User: The target is a DUF1064 domain-containing protein.

Target sequence: MARKKYQISIYEDMTQAEIKVAHFLADQGIWWNFEQPIYVRDDKERPRVWTPDFYLPELGVYIEVCGTDKRDYSYRKKIYEKNKIPVVFIHTYKADKWENYLIKEIGKIHGKRWELIRGL

Starting minibinder: SNDERVLRDLRHFMVFFRSMAENAGDNKRRLEIILEFVRESIGEVEDILEKSRHSPVVREALEEAREFLGRLEGHLERRLRELQ

Co-folded model of the target and the binder:
């Protein structure tokens, strides 16, 4: 009972942009967790709990879904980089471009993993 | 350990490529993007195997990844020719 209600209500908690991303990931056969909290240390070394929109456990990658406004995400990007958390920021406003952009950005994250493997 | 991290990263990498290629359908542009990453990754794996030192377990995993990427490259090239 509780698990059935959880599955139904999760889409009701999403914005339209988040729904588009969730459907795309499902169409690609990629399992996603919605709003999985993580711990980060901010720029003053203070512990914080942040909630990226999606976590892809099979890929080890997070996704932040950005709305139609271009907000300055440079601070969040800085903190994610400081904490070594691989995150893709996507804007679904630009329809056909965002899906391929997401794939390209995930590919770049994995490309950086080659550098880590080489450095060993 | 470093080996565990490398094996995990390789597993994530293989899942990514398999999922994207299997579910790209007839999307020529997506198939092209995936193929580009496959080719780049083959180069990376070959360079690592040649120039870097890793445990036998990690080296075996890298060799398996190279074989998989080679098969995937051939598959994607064939799919793209069929969409001409």
């Amino acid at each position: 009972m509780a698990r059935k209600k959880y599955q139904i209500s999760i889409y009701e908690d999403m914005t339209q942009a988040e729904i588009k991303v969730a459907h795309f990931l499902a169409d690609q056969g990629i399992w996603w967790n919605f709003e999985q909290p993580i711990y980060v240390r901010d720029d003053k070394e203070r512990p914080r709990v942040w909630t990226p929109d999606f976590y892809l456990p099979e890929l080890g990658v997070y996704i932040e879904v950005c709305g139609t406004d271009k907000r300055d995400y440079s601070y969040r990007k800085k903190i994610y980089e400081k904490n070594k958390i691989p995150v893709v920021f996507i804007h679904t406003y630009k329809a056909d471009k965002w899906e391929n952009y997401l794939i390209k950005e995930i590919g770049k994250i994995h490309g950086k993993r080659w550098e880590l493997i080489r450095g060993l | 350990s470093n080996d565990e991290r490398v094996l995990r990263d390789l597993r994530h990498f293989m899942v990514f490529f398999r999922s994207m290629a299997e579910n790209a359908g007839d999307n020529k542009r997506r198939l092209e993007i995936i193929l580009e990453f496959v080719r780049e990754s083959i180069g990376e794996v070959e360079d690592i195997l040649e120039k870097s030192r890793h445990s036998p377990v990690v080296r075996e995993a890298l060799e398996e990844a190279r074989e998989f990427l080679g098969r995937l490259e051939g598959h994607l090239e064939r799919r793209l020719r069929e969409l001409q």

Advisor: All the structures and binding changes that follow come from a prediction model rather than from laboratory measurement.

User: What does V6I+S19L do to the binder?

Advisor: The pair is predicted to be tolerated, and the starting design remains the running best. In the binder's first helix, Ile6 keeps valine's contact with target Ile117 and also reaches Leu120. Leu19 rests against target Gly29 and Ile30, which serine only grazed. The extra hydrophobic contact brings no clear gain.

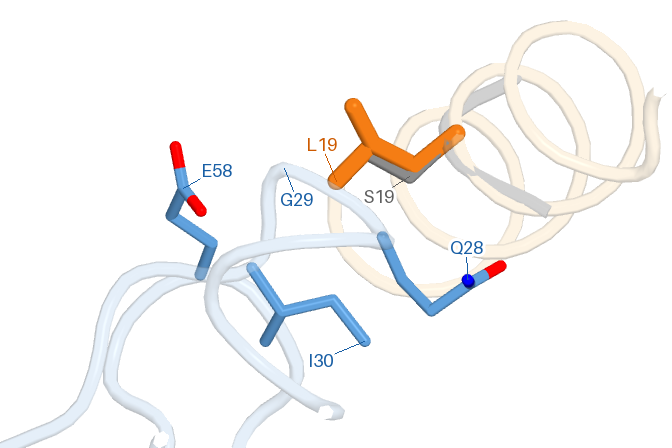
S19L beside target Gly29 and Ile30, with the old side chain gray, the new one orange and target residues blue. In every panel, a dashed line is a polar contact in that particular model; the description keeps to bonds found in a majority of the models.

User: What about N23Y+I48Y?

Advisor: Predicted affinity is far lower. Binder Asn23 hydrogen-bonded to the backbone of target Gln28, while Ile48, in the second helix, lay against target Trp114, Ile117 and Arg118. Either bulky tyrosine might disrupt the fit, but the modelled complex is too uncertain to show how.

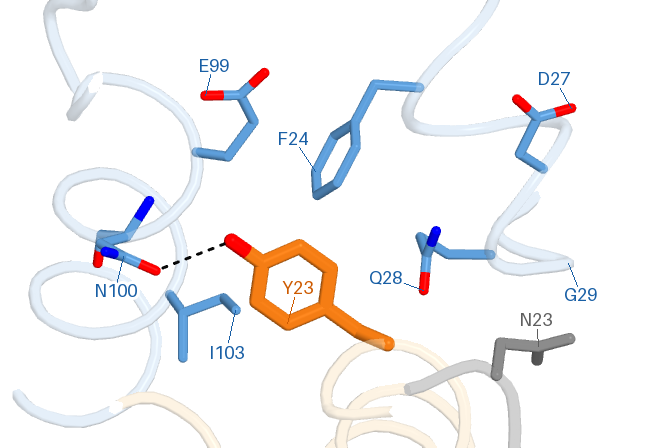
N23Y near target Asp27, Gln28 and Gly29.

User: And R30A+S52I?

Advisor: This design is predicted to bind much more weakly. Binder Arg30 leaned on target Phe24 and Ile103 and hydrogen-bonded to Asn100, whereas alanine hardly reaches the surface. Ile52, in a binder loop, makes fuller contact with target Arg118 than serine did, but binder His12 loses a hydrogen bond. Removing arginine's long side chain is a plausible cause.

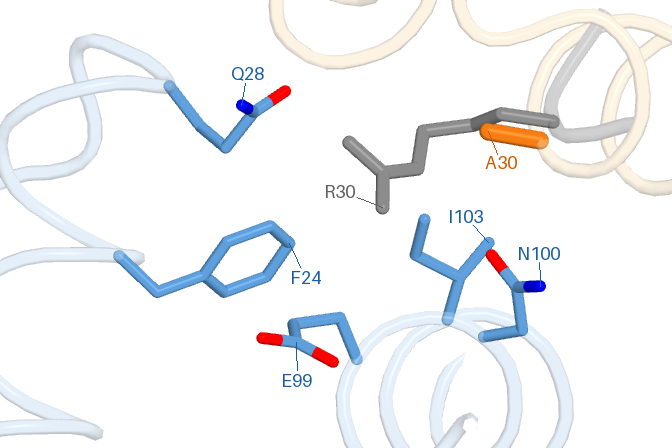
R30A opposite target Phe24, Asn100 and Ile103.

User: How does S19K+R30T fare?

Advisor: It is predicted to be damaging. Binder Lys19 gains a salt bridge with target Glu58 and a hydrogen bond to the Gly29 backbone. Thr30 still bonds to target Asn100 but gives up Phe24 and Ile103, suggesting that arginine's nonpolar stretch matters alongside its polar tip.

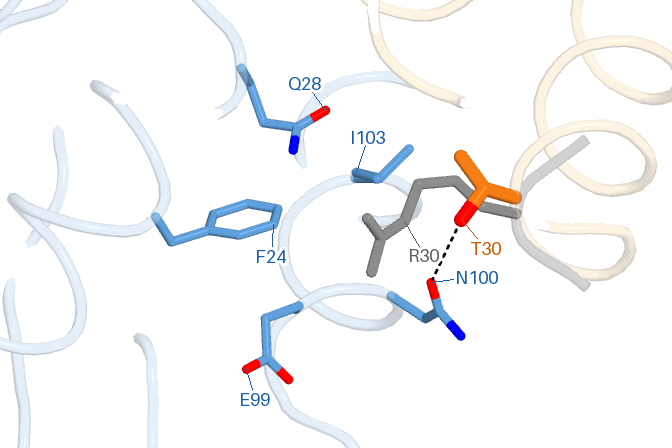
R30T with target Phe24, Asn100 and Ile103.

User: What happens with N2S+F13H?

Advisor: Predicted affinity is about the same. Binder Ser2 touches target Leu120 as asparagine did, and His13 takes phenylalanine's place against target His110 and Trp114. A smaller, more polar ring apparently serves here.

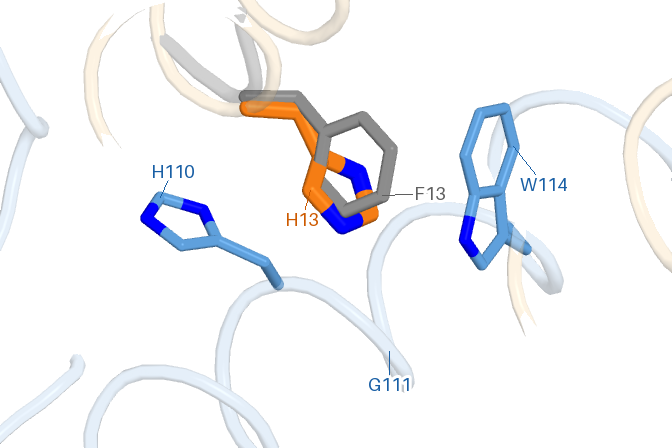
F13H beside target His110 and Trp114.

User: And F13Y+F37Y?

Advisor: Together they are predicted to be severely damaging. Binder Tyr13 retains target His110 and Trp114. Tyr37, in the second helix, retains target Lys104 and Gly107 and adds a hydrogen bond to the Lys104 backbone. Binder Phe16 loses target Leu59, so the hydroxyls may shift the fit, but the contacts hardly explain so large a drop.

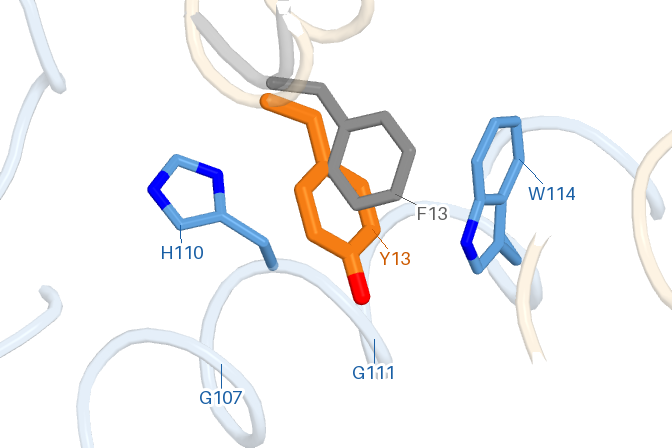
F13Y near target His110, Gly111 and Trp114.

User: What does R30E+D47K do?

Advisor: Binding is predicted to be far weaker. Both edits reverse a binder charge: Arg30 sat near target Glu99, and Asp47 formed a salt bridge with target Arg118. Repulsion at either site is plausible, though no reliable binding arrangement emerges to confirm it.

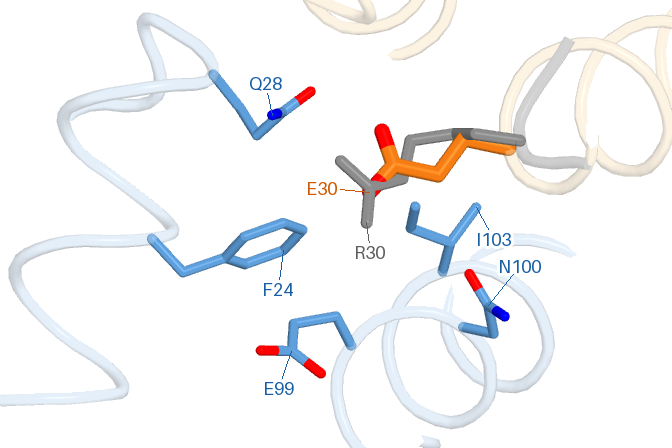
R30E near target Glu99, Asn100 and Ile103.

User: How about R5K+S19T?

Advisor: Predicted affinity is essentially unchanged. Binder Lys5 gives up arginine's contact with target Leu120 and only brushes Leu116. Thr19, like serine, skims target Gln28, Gly29 and Ile30. Both positions look peripheral.

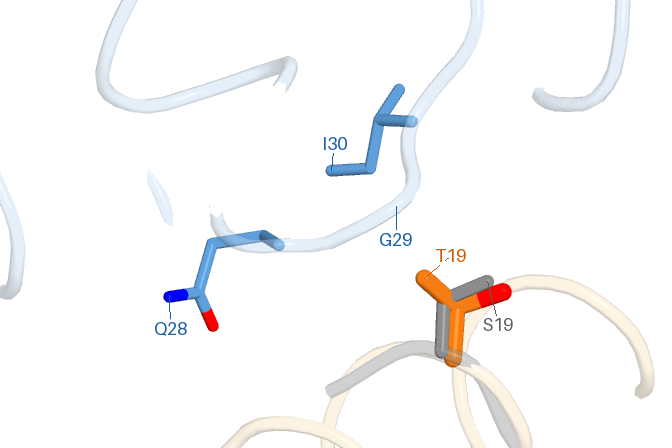
S19T beside target Gln28, Gly29 and Ile30.

User: What about N2P+F37D?

Advisor: Predicted affinity is much lower. Binder Pro2 keeps the contact with target Leu120, but Asp37 scarcely reaches target Gly107, where phenylalanine covered both it and Lys104. Glycine leaves a helix surface open for a flat ring, and a short, charged side chain probably cannot fill that space.

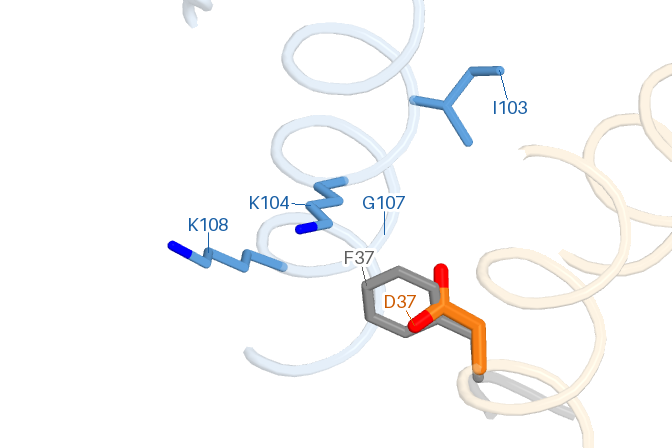
F37D opposite target Lys104 and Gly107.

User: And E44W+L62W?

Advisor: These edits are predicted to be highly damaging. Binder Trp44 touches target Trp114, Glu115 and Arg118 but lacks glutamate's salt bridge to Arg118. Trp62, in the third helix, meets target Trp114 and Ile117, where leucine only grazed Trp114. Meanwhile, binder Ser41 loses Trp114, and Ile48 and His54 lose contacts with Ile117, suggesting that the added bulk displaces its neighbours.

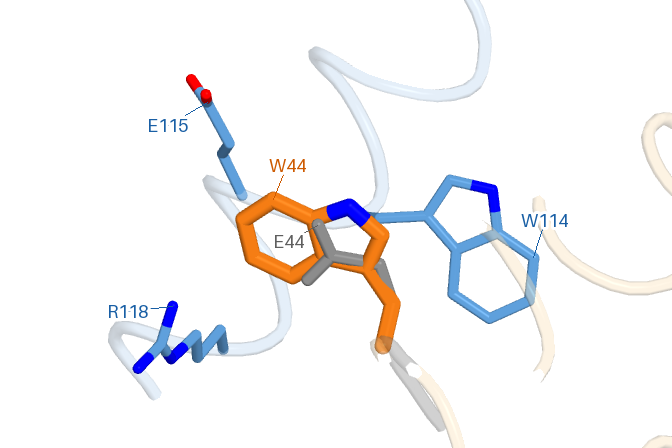
E44W with target Trp114, Glu115 and Arg118.

User: What comes of N2K+H12Y?

Advisor: This design is predicted to bind more tightly and becomes the running best. Binder Lys2 still touches target Leu120. Tyr12 loses histidine's hydrogen bond to the target Leu59 backbone, but keeps Glu58 and Leu59 and extends to Gly60 and Arg113. The larger ring, spanning a target loop and helix, probably explains the gain, although it is not tested alone.

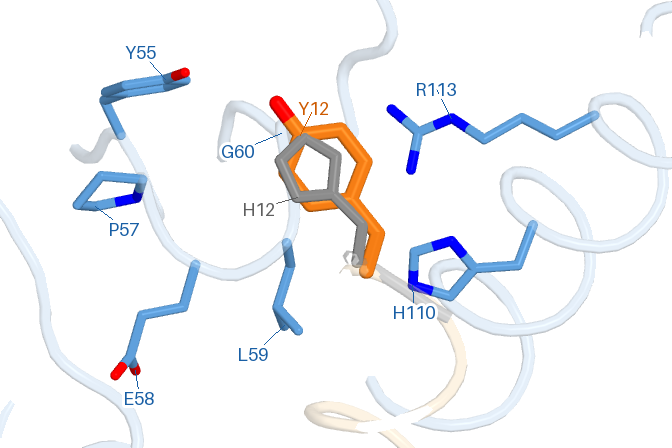
H12Y among target Glu58, Leu59, Gly60 and Arg113.

User: Building on that, what does E44R+H54M do?

Advisor: It is predicted to be tolerated, with no gain, so the running best stands. Binder Arg44 stays against target Trp114 and swaps glutamate's salt bridge to Arg118 for one to Glu115. In the binder loop, Met54 makes no lasting contact, whereas histidine touched target Leu120 and hydrogen-bonded to the Ile117 backbone. Those interactions seem dispensable or compensated.

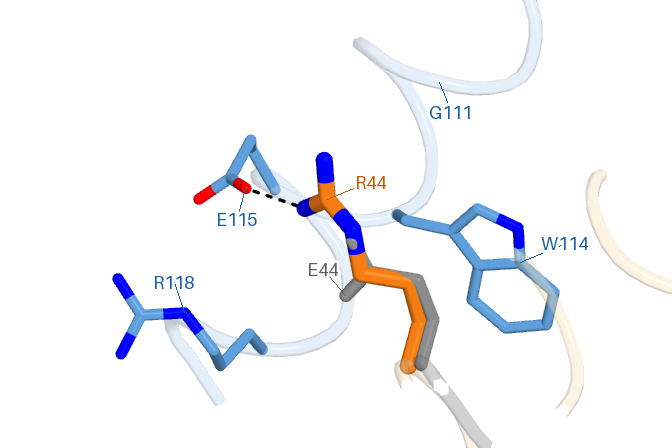
E44R with target Trp114, Glu115 and Arg118.

User: What about S41N+I48Y?

Advisor: Much weaker binding is predicted. Binder Asn41 hydrogen-bonds to target Trp114, which serine simply touched. Tyr48 meets the same target Trp114, Ile117 and Arg118 as isoleucine, but binder His54 loses its hold on Ile117. That loss was tolerated earlier, so the contacts give no clear explanation. Both designs containing I48Y fare badly, hinting that the ring is too bulky.

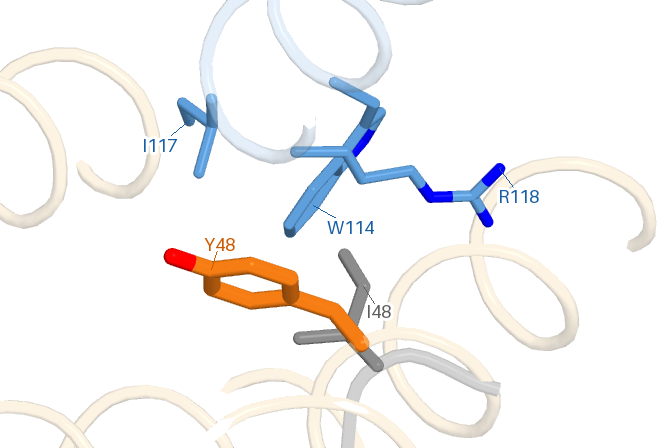
I48Y against target Trp114, Ile117 and Arg118.

User: And N23D+F37H?

Advisor: Predicted affinity is lower. Binder Asp23 still touches target Gln28 but loses Asp27 and the hydrogen bond to the Gln28 backbone, which asparagine's amide can donate and a carboxylate cannot. His37 keeps target Gly107 but drops Lys104, and binder Phe16 loses target Leu59. Either edit could be responsible.

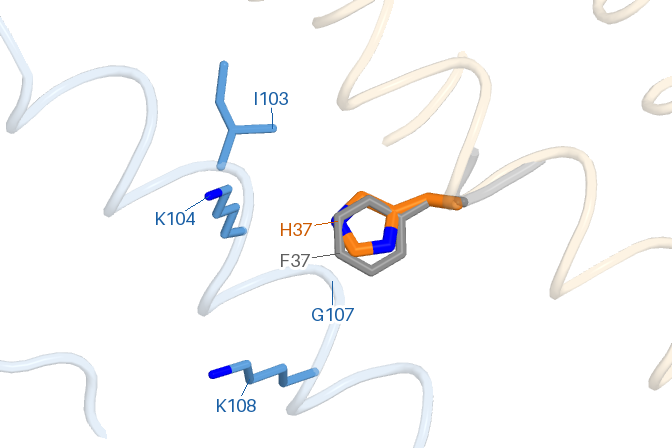
F37H opposite target Lys104 and Gly107.

User: How does F13L+S19I compare?

Advisor: The pair is predicted to be neutral. Binder Leu13 retains target His110 and Trp114 and adds Arg113, so an aromatic ring seems optional. Ile19 settles against target Ile30, which serine only skimmed. Binder Val15, Phe16 and Met20 each lose a contact, perhaps offsetting the gains.

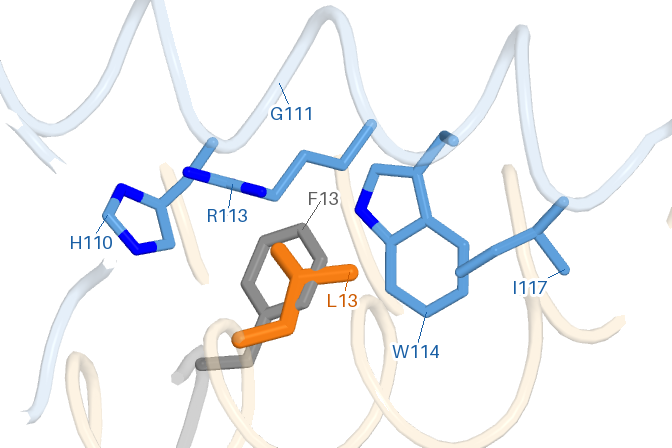
F13L with target His110, Arg113 and Trp114.

User: What happens with E44S+V45A?

Advisor: The change is predicted to be advantageous, making this the running best. Binder Ser44 replaces the salt bridge to target Arg118 with a hydrogen bond, and both it and Ala45 still touch target Trp114. Binder Phe13 now reaches target Ile117 and Leu62 meets Trp114, although His54 lets go of Ile117. Smaller side chains may let the helices settle around the tryptophan, but the two edits' contributions cannot be separated.

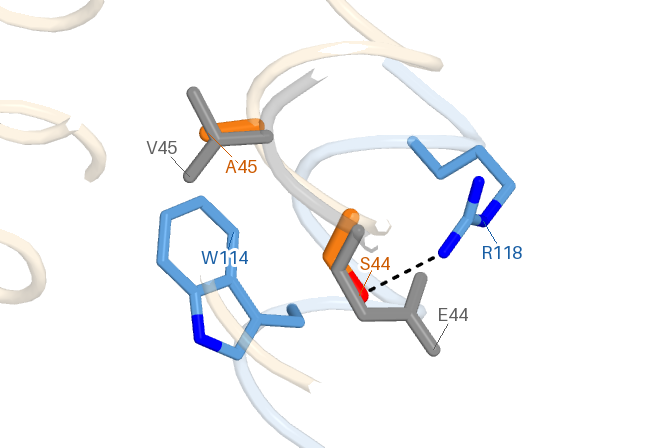
E44S+V45A beside target Trp114 and Arg118.

User: And L10Y+S19D on top of that?

Advisor: Predicted affinity is far lower. Binder Leu10 lay against target Trp114, and Ser19 against target Ile30. Tyrosine might crowd the tryptophan, and aspartate might repel nearby target Glu58, but the new complex is too poorly defined to tell.

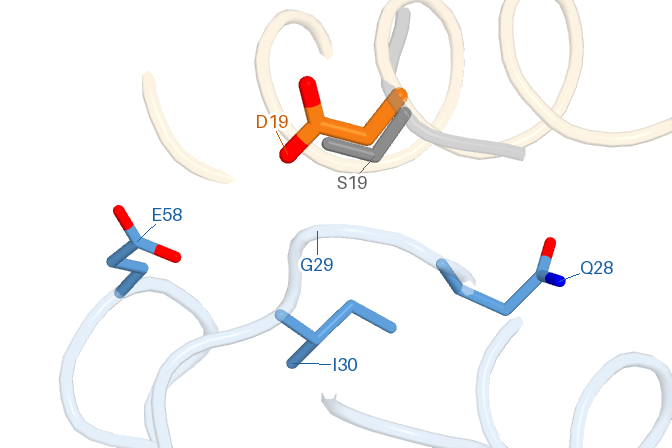
S19D near target Ile30 and Glu58.

User: Which design is best overall, and what does this target want?

Advisor: The best carries N2K+H12Y+E44S+V45A. It is predicted to bind much more tightly than the starting design, with a confidently modelled interface.

Final sequence: SKDERVLRDLRYFMVFFRSMAENAGDNKRRLEIILEFVRESIGSAEDILEKSRHSPVVREALEEAREFLGRLEGHLERRLRELQ

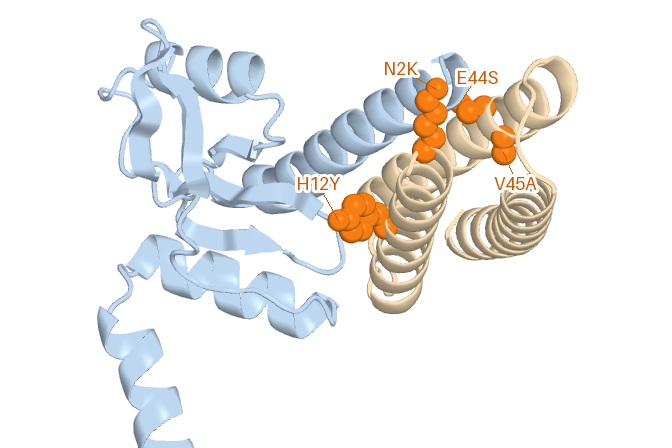
The final complex, with the target pale blue, the binder pale orange and side chains changed from the start as orange spheres.

The predictions favor a close, uncrowded fit around target Trp114 and Ile117. On the binder, that means hydrophobic Leu10, Phe13 and Ile48 alongside small Ser41, Ser44 and Ala45, with Asp47 pairing with target Arg118. Position 13 also accepts histidine or leucine.

They also favor large aromatic side chains at binder Tyr12, across target Glu58 to Gly60 and Arg113, and Phe37, over target Lys104 and Gly107. Binder Phe16 and Met20 cover the hydrophobic surface around target Ile103, though neither is varied. Binder Arg30 supplies length and positive charge, touching target Phe24 and Ile103 while bonding to Glu99 and Asn100, and Asn23 bonds to the target Gln28 backbone. Binder position 2 is permissive, as is 19 for the uncharged side chains tried.

Because edits come in pairs, individual effects remain inferences. Still, the predictions argue against bulky rings at binder positions 10, 44, 48 and 62, more polar replacements for Phe37, shortening Arg30, and reversing the charges at 30 and 47.